Side-chain edits in a minibinder designed against dUTP diphosphatase

The binder covered a surface of dUTP diphosphatase formed by an exposed strand edge, an adjoining hydrophobic patch and a rim of charged residues. All structures and binding outcomes described here were computed, not measured.

Target sequence: MPRFATPGSMCFDIYADEPEPVTIYAGRAYTFSTGIKLQIPHGYGLEVYSRSGHGFKHGIRLGNCIGIIDHDYRDELKIRLHNDSSEPYTVQVGERIAQARLVELVRTRIVSGIVEETGRGGFGSTGKL

Starting binder sequence: GDELEEREEIQPFKIRLSKKLRKYMERYIEQIARTLKRSVSLIEVVSIEEKKDYVIVVFRITRYRLVRR

Backbone model:
């Protein structure tokens, strides 16, 4: 079965946009062009992940683990892949090199407060006393 | 008089694809629209603009919320 795309897929694929195949030698990395720019709406962000096949089968991972793209980032998306294996890996022209999803950000308020004490350590408070 | 229910409109989501990536446009559209299905948002492709060296796809994301004034 060439694909098992489910209706519930979390991510869209990101493709390499390099003119020729790129070999990443063992222990090395390469930063790929993708040929895309995004305008992400306010209140959202983009999370970028490694492909599982790359990780499981080839030791290929994002250099920054997970990419976090803020809504005001408008430059070409770049994908840096590291080869953690002992074998070279060749990324083909147009190969899927990452996957990503839009994430709606939760509105939060940061408030001042007192964390409930456990009743230990001589009152635990460092307040103005 | 206040309106208690409004459509919350969100700035468009846009993707600019280099000309070489035009062949992936349908896949990008389908997958992007699908990734936001967890909210009560509506996602629509509102334009596809083909230029000499790139394609721009514009999505409108609509979210419905109870709003009070």
């Amino acid at each position: 079965m060439p694909r098992f795309a489910t209706p519930g897929s979390m991510c869209f694929d990101i493709y390499a946009d390099e003119p020729e195949p790129v070999t990443i030698y063992a222990g090395r990395a390469y930063t790929f062009s993708t040929g895309i720019k995004l305008q992400i709406p306010h209140g959202y962000g983009l999370e970028v992940y490694s492909r599982s096949g790359h990780g499981f089968k080839h030791g290929i991972r994002l250099g920054n683990c997970i990419g976090i793209i803020d809504h005001d980032y408008r430059d070409e998306l770049k994908i840096r892949l590291h080869n953690d294996s002992s074998e070279p890996y060749t990324v083909q022209v147009g190969e899927r090199i990452a996957q990503a999803r839009l994430v709606e950000l939760v509105r939060t308020r940061i408030v001042s407060g007192i964390v409930e004490e456990t009743g230990r350590g001589g009152f635990g408070s460092t307040g103005k006393l | 008089g206040d309106e208690l229910e409004e459509r919350e409109e969100i700035q468009p989501f846009k993707i600019r694809l280099s000309k070489k990536l035009r062949k992936y446009m349908e896949r990008y559209i389908e997958q992007i629209a699908r990734t936001l299905k967890r909210s009560v948002s509506l996602i629509e492709v509102v334009s596809i603009e083909e230029k000499k060296d790139y394609v721009i796809v514009v999505f409108r994301i609509t979210r419905y919320r109870l709003v009070r004034r």

The first strand of the 69-residue binder paired with the backbone of target Gly35, Lys37 and Gln39, while its helix lay across target Phe12 and Tyr15. Each candidate was made from, and compared with, the best design so far, termed the baseline. Residues belong to the binder unless marked as the target's.

1. Changing arginine 34 to glutamate was expected to make binding neither stronger nor weaker. This helix position had only grazed the target loop from Thr6 to Ser9, and the glutamate rested against target Pro7. Charge appeared to matter little here, and the baseline was retained.

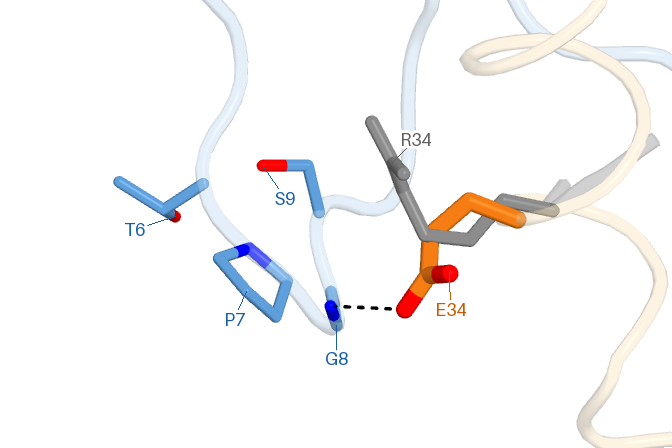
Arginine 34 to glutamate beside target Thr6 to Ser9, with the old side chain in gray, the new in orange and target residues in blue. In every panel, a dashed line is a polar contact in that particular model; the text counts only contacts that most of the models share.

2. With isoleucine 15 to leucine, lysine 20 to arginine and arginine 38 to alanine, the predicted hold on the target tightened. Strand residue Leu15 still packed against target Ile36 and Leu38, helix residue Arg20 preserved the salt bridge to target Asp17, and loop position 38 made no lasting contact in either form. The helix gained packing against target Ile14, Asp17 and Gly94, although a few other contacts lapsed. All three edits were carried forward.

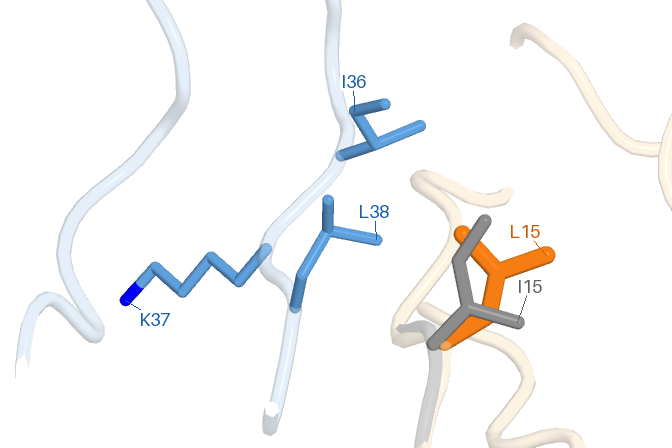
Isoleucine 15 to leucine, with target Ile36, Lys37 and Leu38.

3. Given proline 12 to asparagine, leucine 15 to glutamine and serine 18 to histidine, the candidate was expected to fall far short of the baseline. It could not be placed reliably on the target. All three edits lay in the pairing strand. Glutamine may have been too polar for target Ile36 and Leu38, or histidine too bulky beside target Gly35.

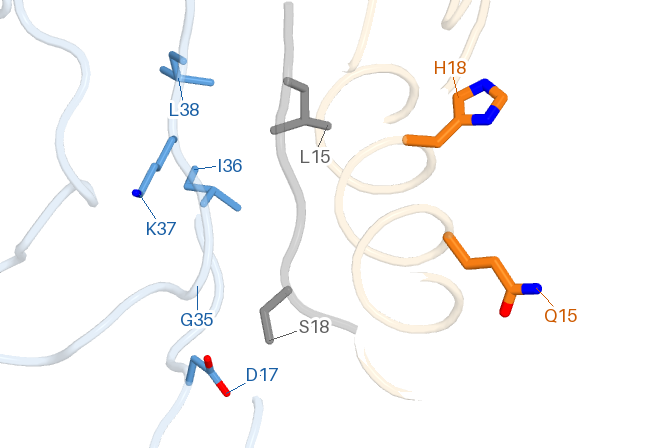
Leucine 15 to glutamine and serine 18 to histidine, overlaid on the earlier pose near target Asp17 and Gly35 to Leu38.

4. Isoleucine 10 to lysine, phenylalanine 13 to valine and arginine 63 to histidine were assessed together, and the verdict was a large predicted loss. No dependable binding arrangement emerged. Ile10 and Phe13 had covered the hydrophobic surface around target Pro41, and Arg63, in the third strand, had formed a salt bridge with target Glu104. Losing any of these could have contributed.

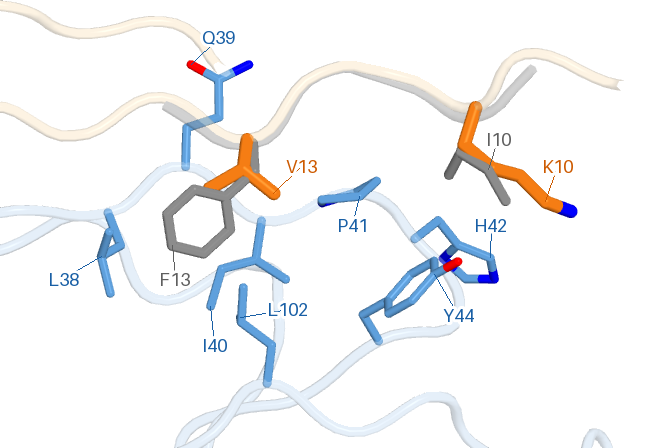
Phenylalanine 13 to valine and isoleucine 10 to lysine, with target Leu38 to His42, Tyr44 and Leu102.

5. There was reason to expect that arginine 16 to lysine, with arginine 27 to glutamine, would leave binding about the same. Lys16 kept the backbone hydrogen bond to target Lys37, but both the packing and the close approach of like charges disappeared, perhaps offsetting each other. On the helix, Gln27 met target Phe4. Neither edit was kept.

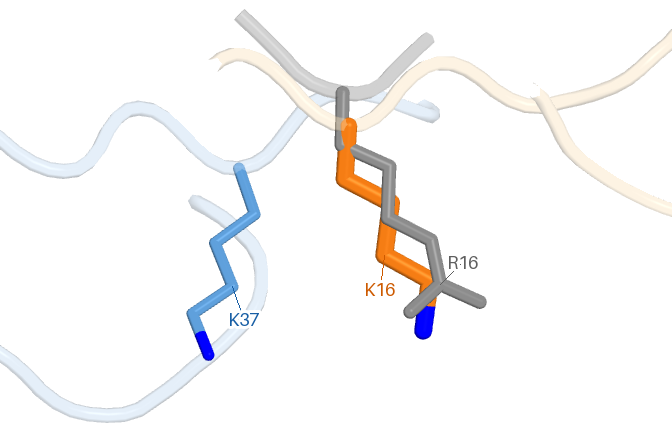
Arginine 16 to lysine beside target Lys37.

6. With arginine 20 to lysine, the modelled hold loosened. Lysine still formed the salt bridge to target Asp17, but Tyr24 lost contact with target Gly94. Arginine's broader charged group may have seated this end of the helix better. This lone reversal suggested that Arg20 had contributed to the gain in candidate 2.

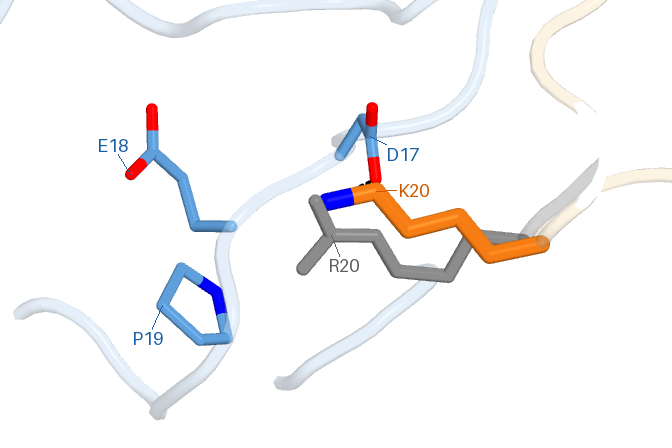
Arginine 20 to lysine, with target Asp17, Glu18 and Pro19.

7. Given phenylalanine 13 to tryptophan and leucine 17 to phenylalanine, predicted binding fell far below the baseline. The binder's position became uncertain. Phe13 had fitted among target Leu38, Ile40, Pro41 and Leu102, whereas Leu17 had only brushed target Gly35 and Ile36. Either enlargement might have crowded the paired strands.

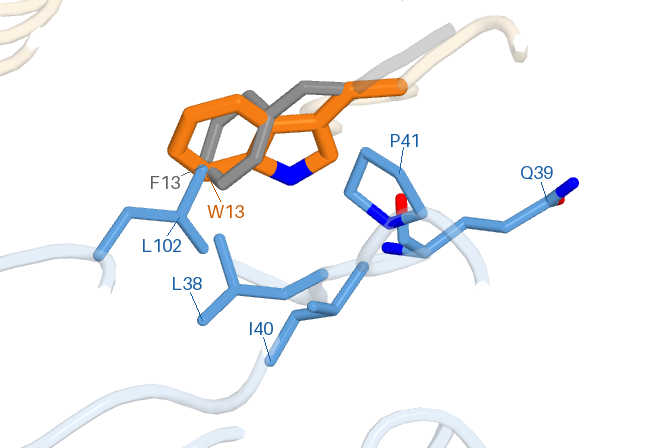
Phenylalanine 13 to tryptophan, with target Leu38 to Pro41 and Leu102.

8. For leucine 15 to isoleucine with arginine 16 to aspartate, the computed verdict was a large loss. No reliable complex was obtained, although aspartate offered a charge complementary to target Lys37. Because the starting design had accommodated Ile15, suspicion fell on Asp16, a short residue that generally suits strands poorly, but its effect was not isolated.

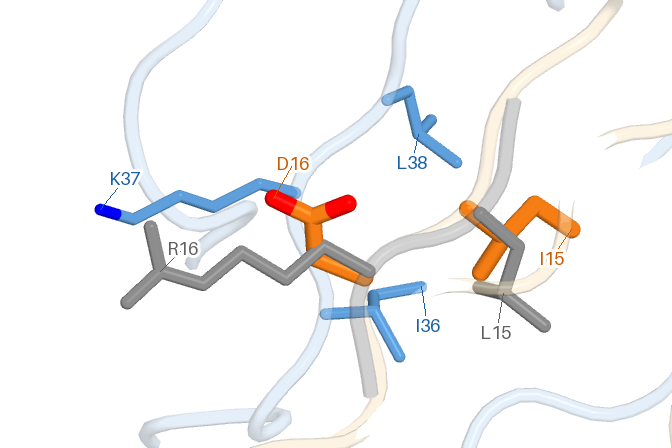
Arginine 16 to aspartate and leucine 15 to isoleucine, with target Ile36, Lys37 and Leu38.

9. Tyrosine 28 to phenylalanine, glutamine 31 to asparagine and arginine 63 to glutamate were expected neither to strengthen nor to weaken binding. The two helix edits gave up hydrogen bonds to target Tyr15 and Asp13, though Phe28 still lay against target Phe12 and Ile36. Position 63 traded its salt bridge for a hydrogen bond to target Tyr44. New contacts, including a salt bridge from Glu30 to target Arg3, may have compensated. The baseline stood.

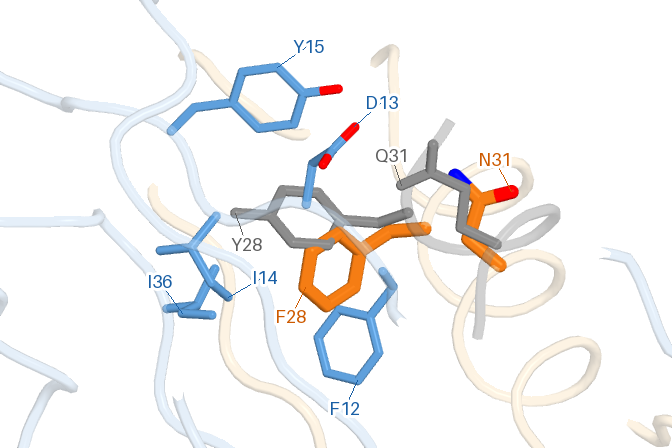
Tyrosine 28 to phenylalanine and glutamine 31 to asparagine, with target Phe12 to Tyr15 and Ile36.

10. With lysine 14 to threonine, leucine 21 to valine and leucine 36 to alanine, the predicted hold was essentially unchanged. Thr14 maintained backbone pairing with target Gln39, and Val21 still reached target Asp17 and Gly35. Ala36 no longer met target Leu102, while the helix added contacts with target Phe12 and Tyr15. The smaller side chains seemed tolerated but were not adopted.

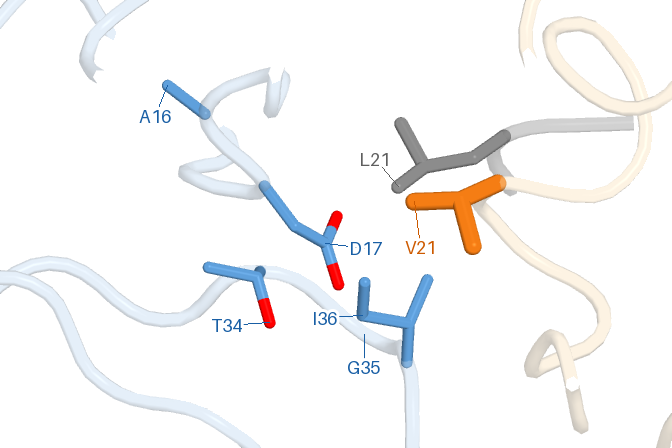
Leucine 21 to valine, with target Ala16, Asp17 and Thr34 to Ile36.

11. Given glutamine 11 to leucine and lysine 37 to glycine, the candidate was expected to surpass the baseline. Gln11 had touched target Pro41, and Leu11 also reached target Tyr44, taking over from Ile10. A nonpolar side chain plausibly suited these two rings. Loop position 37 made no stable contact before or after, though glycine's flexibility may have helped. Both edits entered the baseline.

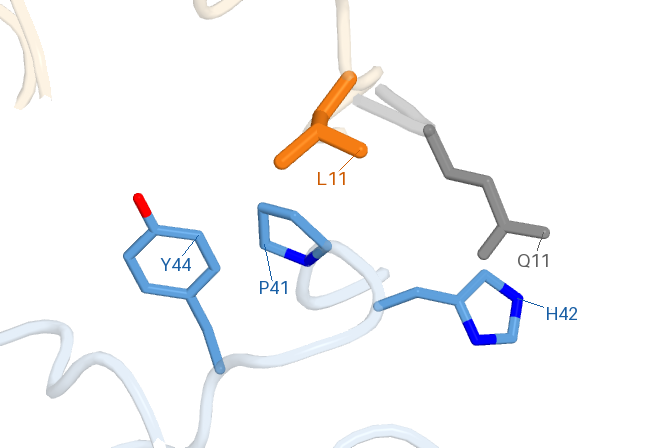
Glutamine 11 to leucine, with target Pro41, His42 and Tyr44.

12. Evaluation of tyrosine 28 to histidine with serine 39 to lysine returned a large predicted loss. No convincing placement was found. Tyr28 had contacted target Phe12, Ile14, Tyr15 and Ile36, a site probably ill suited to a smaller, more polar ring. Replacing loop residue Ser39, which had hydrogen-bonded to target Glu104, may also have mattered.

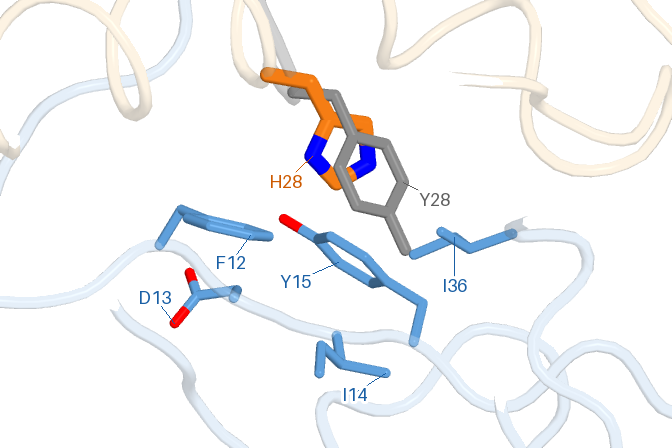
Tyrosine 28 to histidine, with target Phe12 to Tyr15 and Ile36.

13. There was reason to expect that arginine 20 to lysine, isoleucine 43 to valine and serine 47 to threonine would weaken binding. Lys20 scarcely reached target Asp17, and the salt bridge was lost. The other two positions, in the second strand, had little or no target contact. Together with candidate 6, this pointed to position 20 as the likely cause.

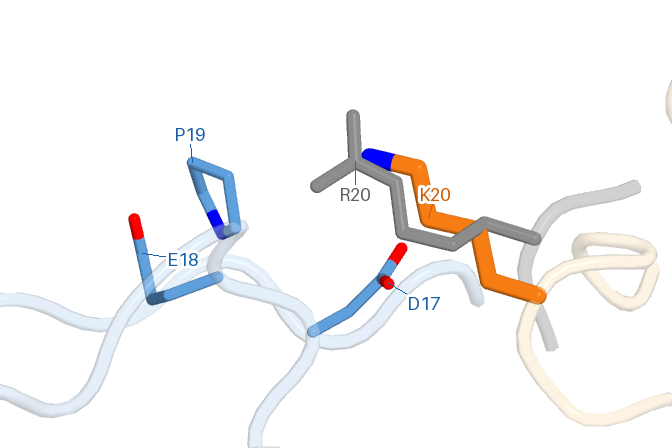
Arginine 20 to lysine beside target Asp17, Glu18 and Pro19.

14. With leucine 21 to glutamate and isoleucine 29 to valine, the computed hold loosened greatly. Glu21 stayed against the target but brought a negative charge close to target Asp17, a probable repulsion that neither leucine nor valine had introduced. Farther along the helix, position 29 lost its packing against target Phe4, so the cost may have been shared.

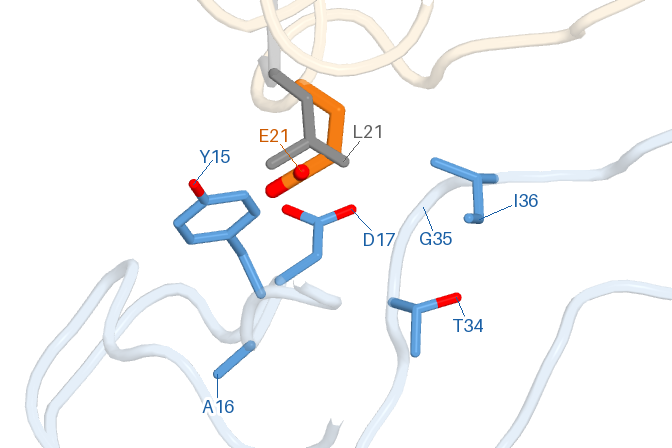
Leucine 21 to glutamate, with target Tyr15 to Asp17 and Thr34 to Ile36.

15. Given arginine 16 to glutamine, the candidate was expected to surpass the baseline by a wide margin. Gln16 kept both the backbone hydrogen bond and the packing with target Lys37, without setting a positive charge beside it. Lysine had lost that packing, and aspartate may have disturbed the strand, so a long, neutral side chain appeared to fit best. Glu6 also gained a salt bridge to target Arg3. The edit was carried forward.

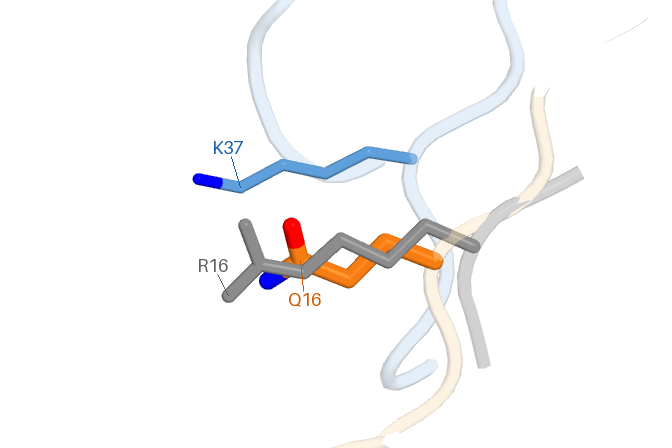
Arginine 16 to glutamine beside target Lys37.

16. For leucine 15 to glutamate, the verdict was a large predicted loss. The binder no longer had a well-defined position on the target. Leu15 had lain against target Ile36 and Leu38, where burying a charge was probably too costly, in keeping with the result for the glutamine-bearing candidate 3.

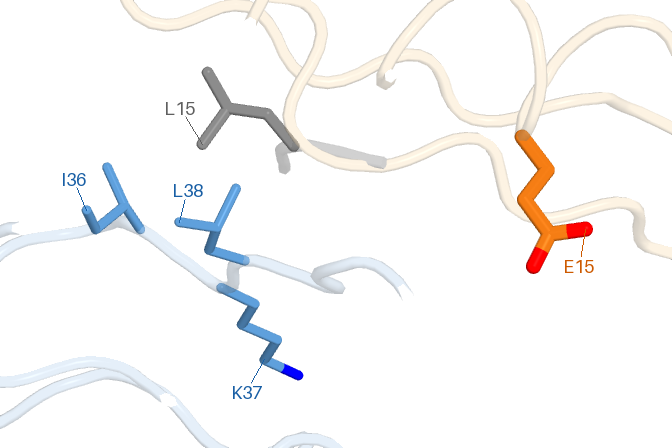
Leucine 15 to glutamate, overlaid on the earlier pose near target Ile36, Lys37 and Leu38.

Candidate 15 was the best design overall, with a confidently modelled interface and far better predicted binding than the start. It carried Leu11, Leu15, Gln16, Arg20, Gly37 and Ala38.

Final binder sequence: GDELEEREEILPFKLQLSKRLRKYMERYIEQIARTLGASVSLIEVVSIEEKKDYVIVVFRITRYRLVRR

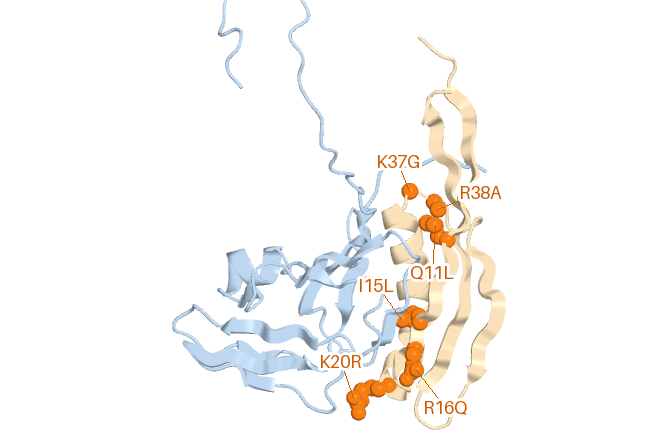
The final complex, with the target in pale blue, the binder in pale orange and side chains that differ from the start as orange spheres.

Overall, the predictions favored a strand paired with target Gly35 to Gln39 and bearing well-fitted hydrophobic side chains: leucine at 11 and phenylalanine at 13 around target Pro41, and leucine at 15 against target Ile36 and Leu38. Beside target Lys37, they favored neutral glutamine at 16. On the helix, they favored arginine over lysine at 20 for target Asp17, a nonpolar residue at 21, and tyrosine or phenylalanine at 28. Glutamate at 15 was strongly disfavored. On the less certain evidence of combined edits, so were acidic residues at 16 or 21, glutamine at 15, a smaller or larger side chain at 13, and histidine at 28.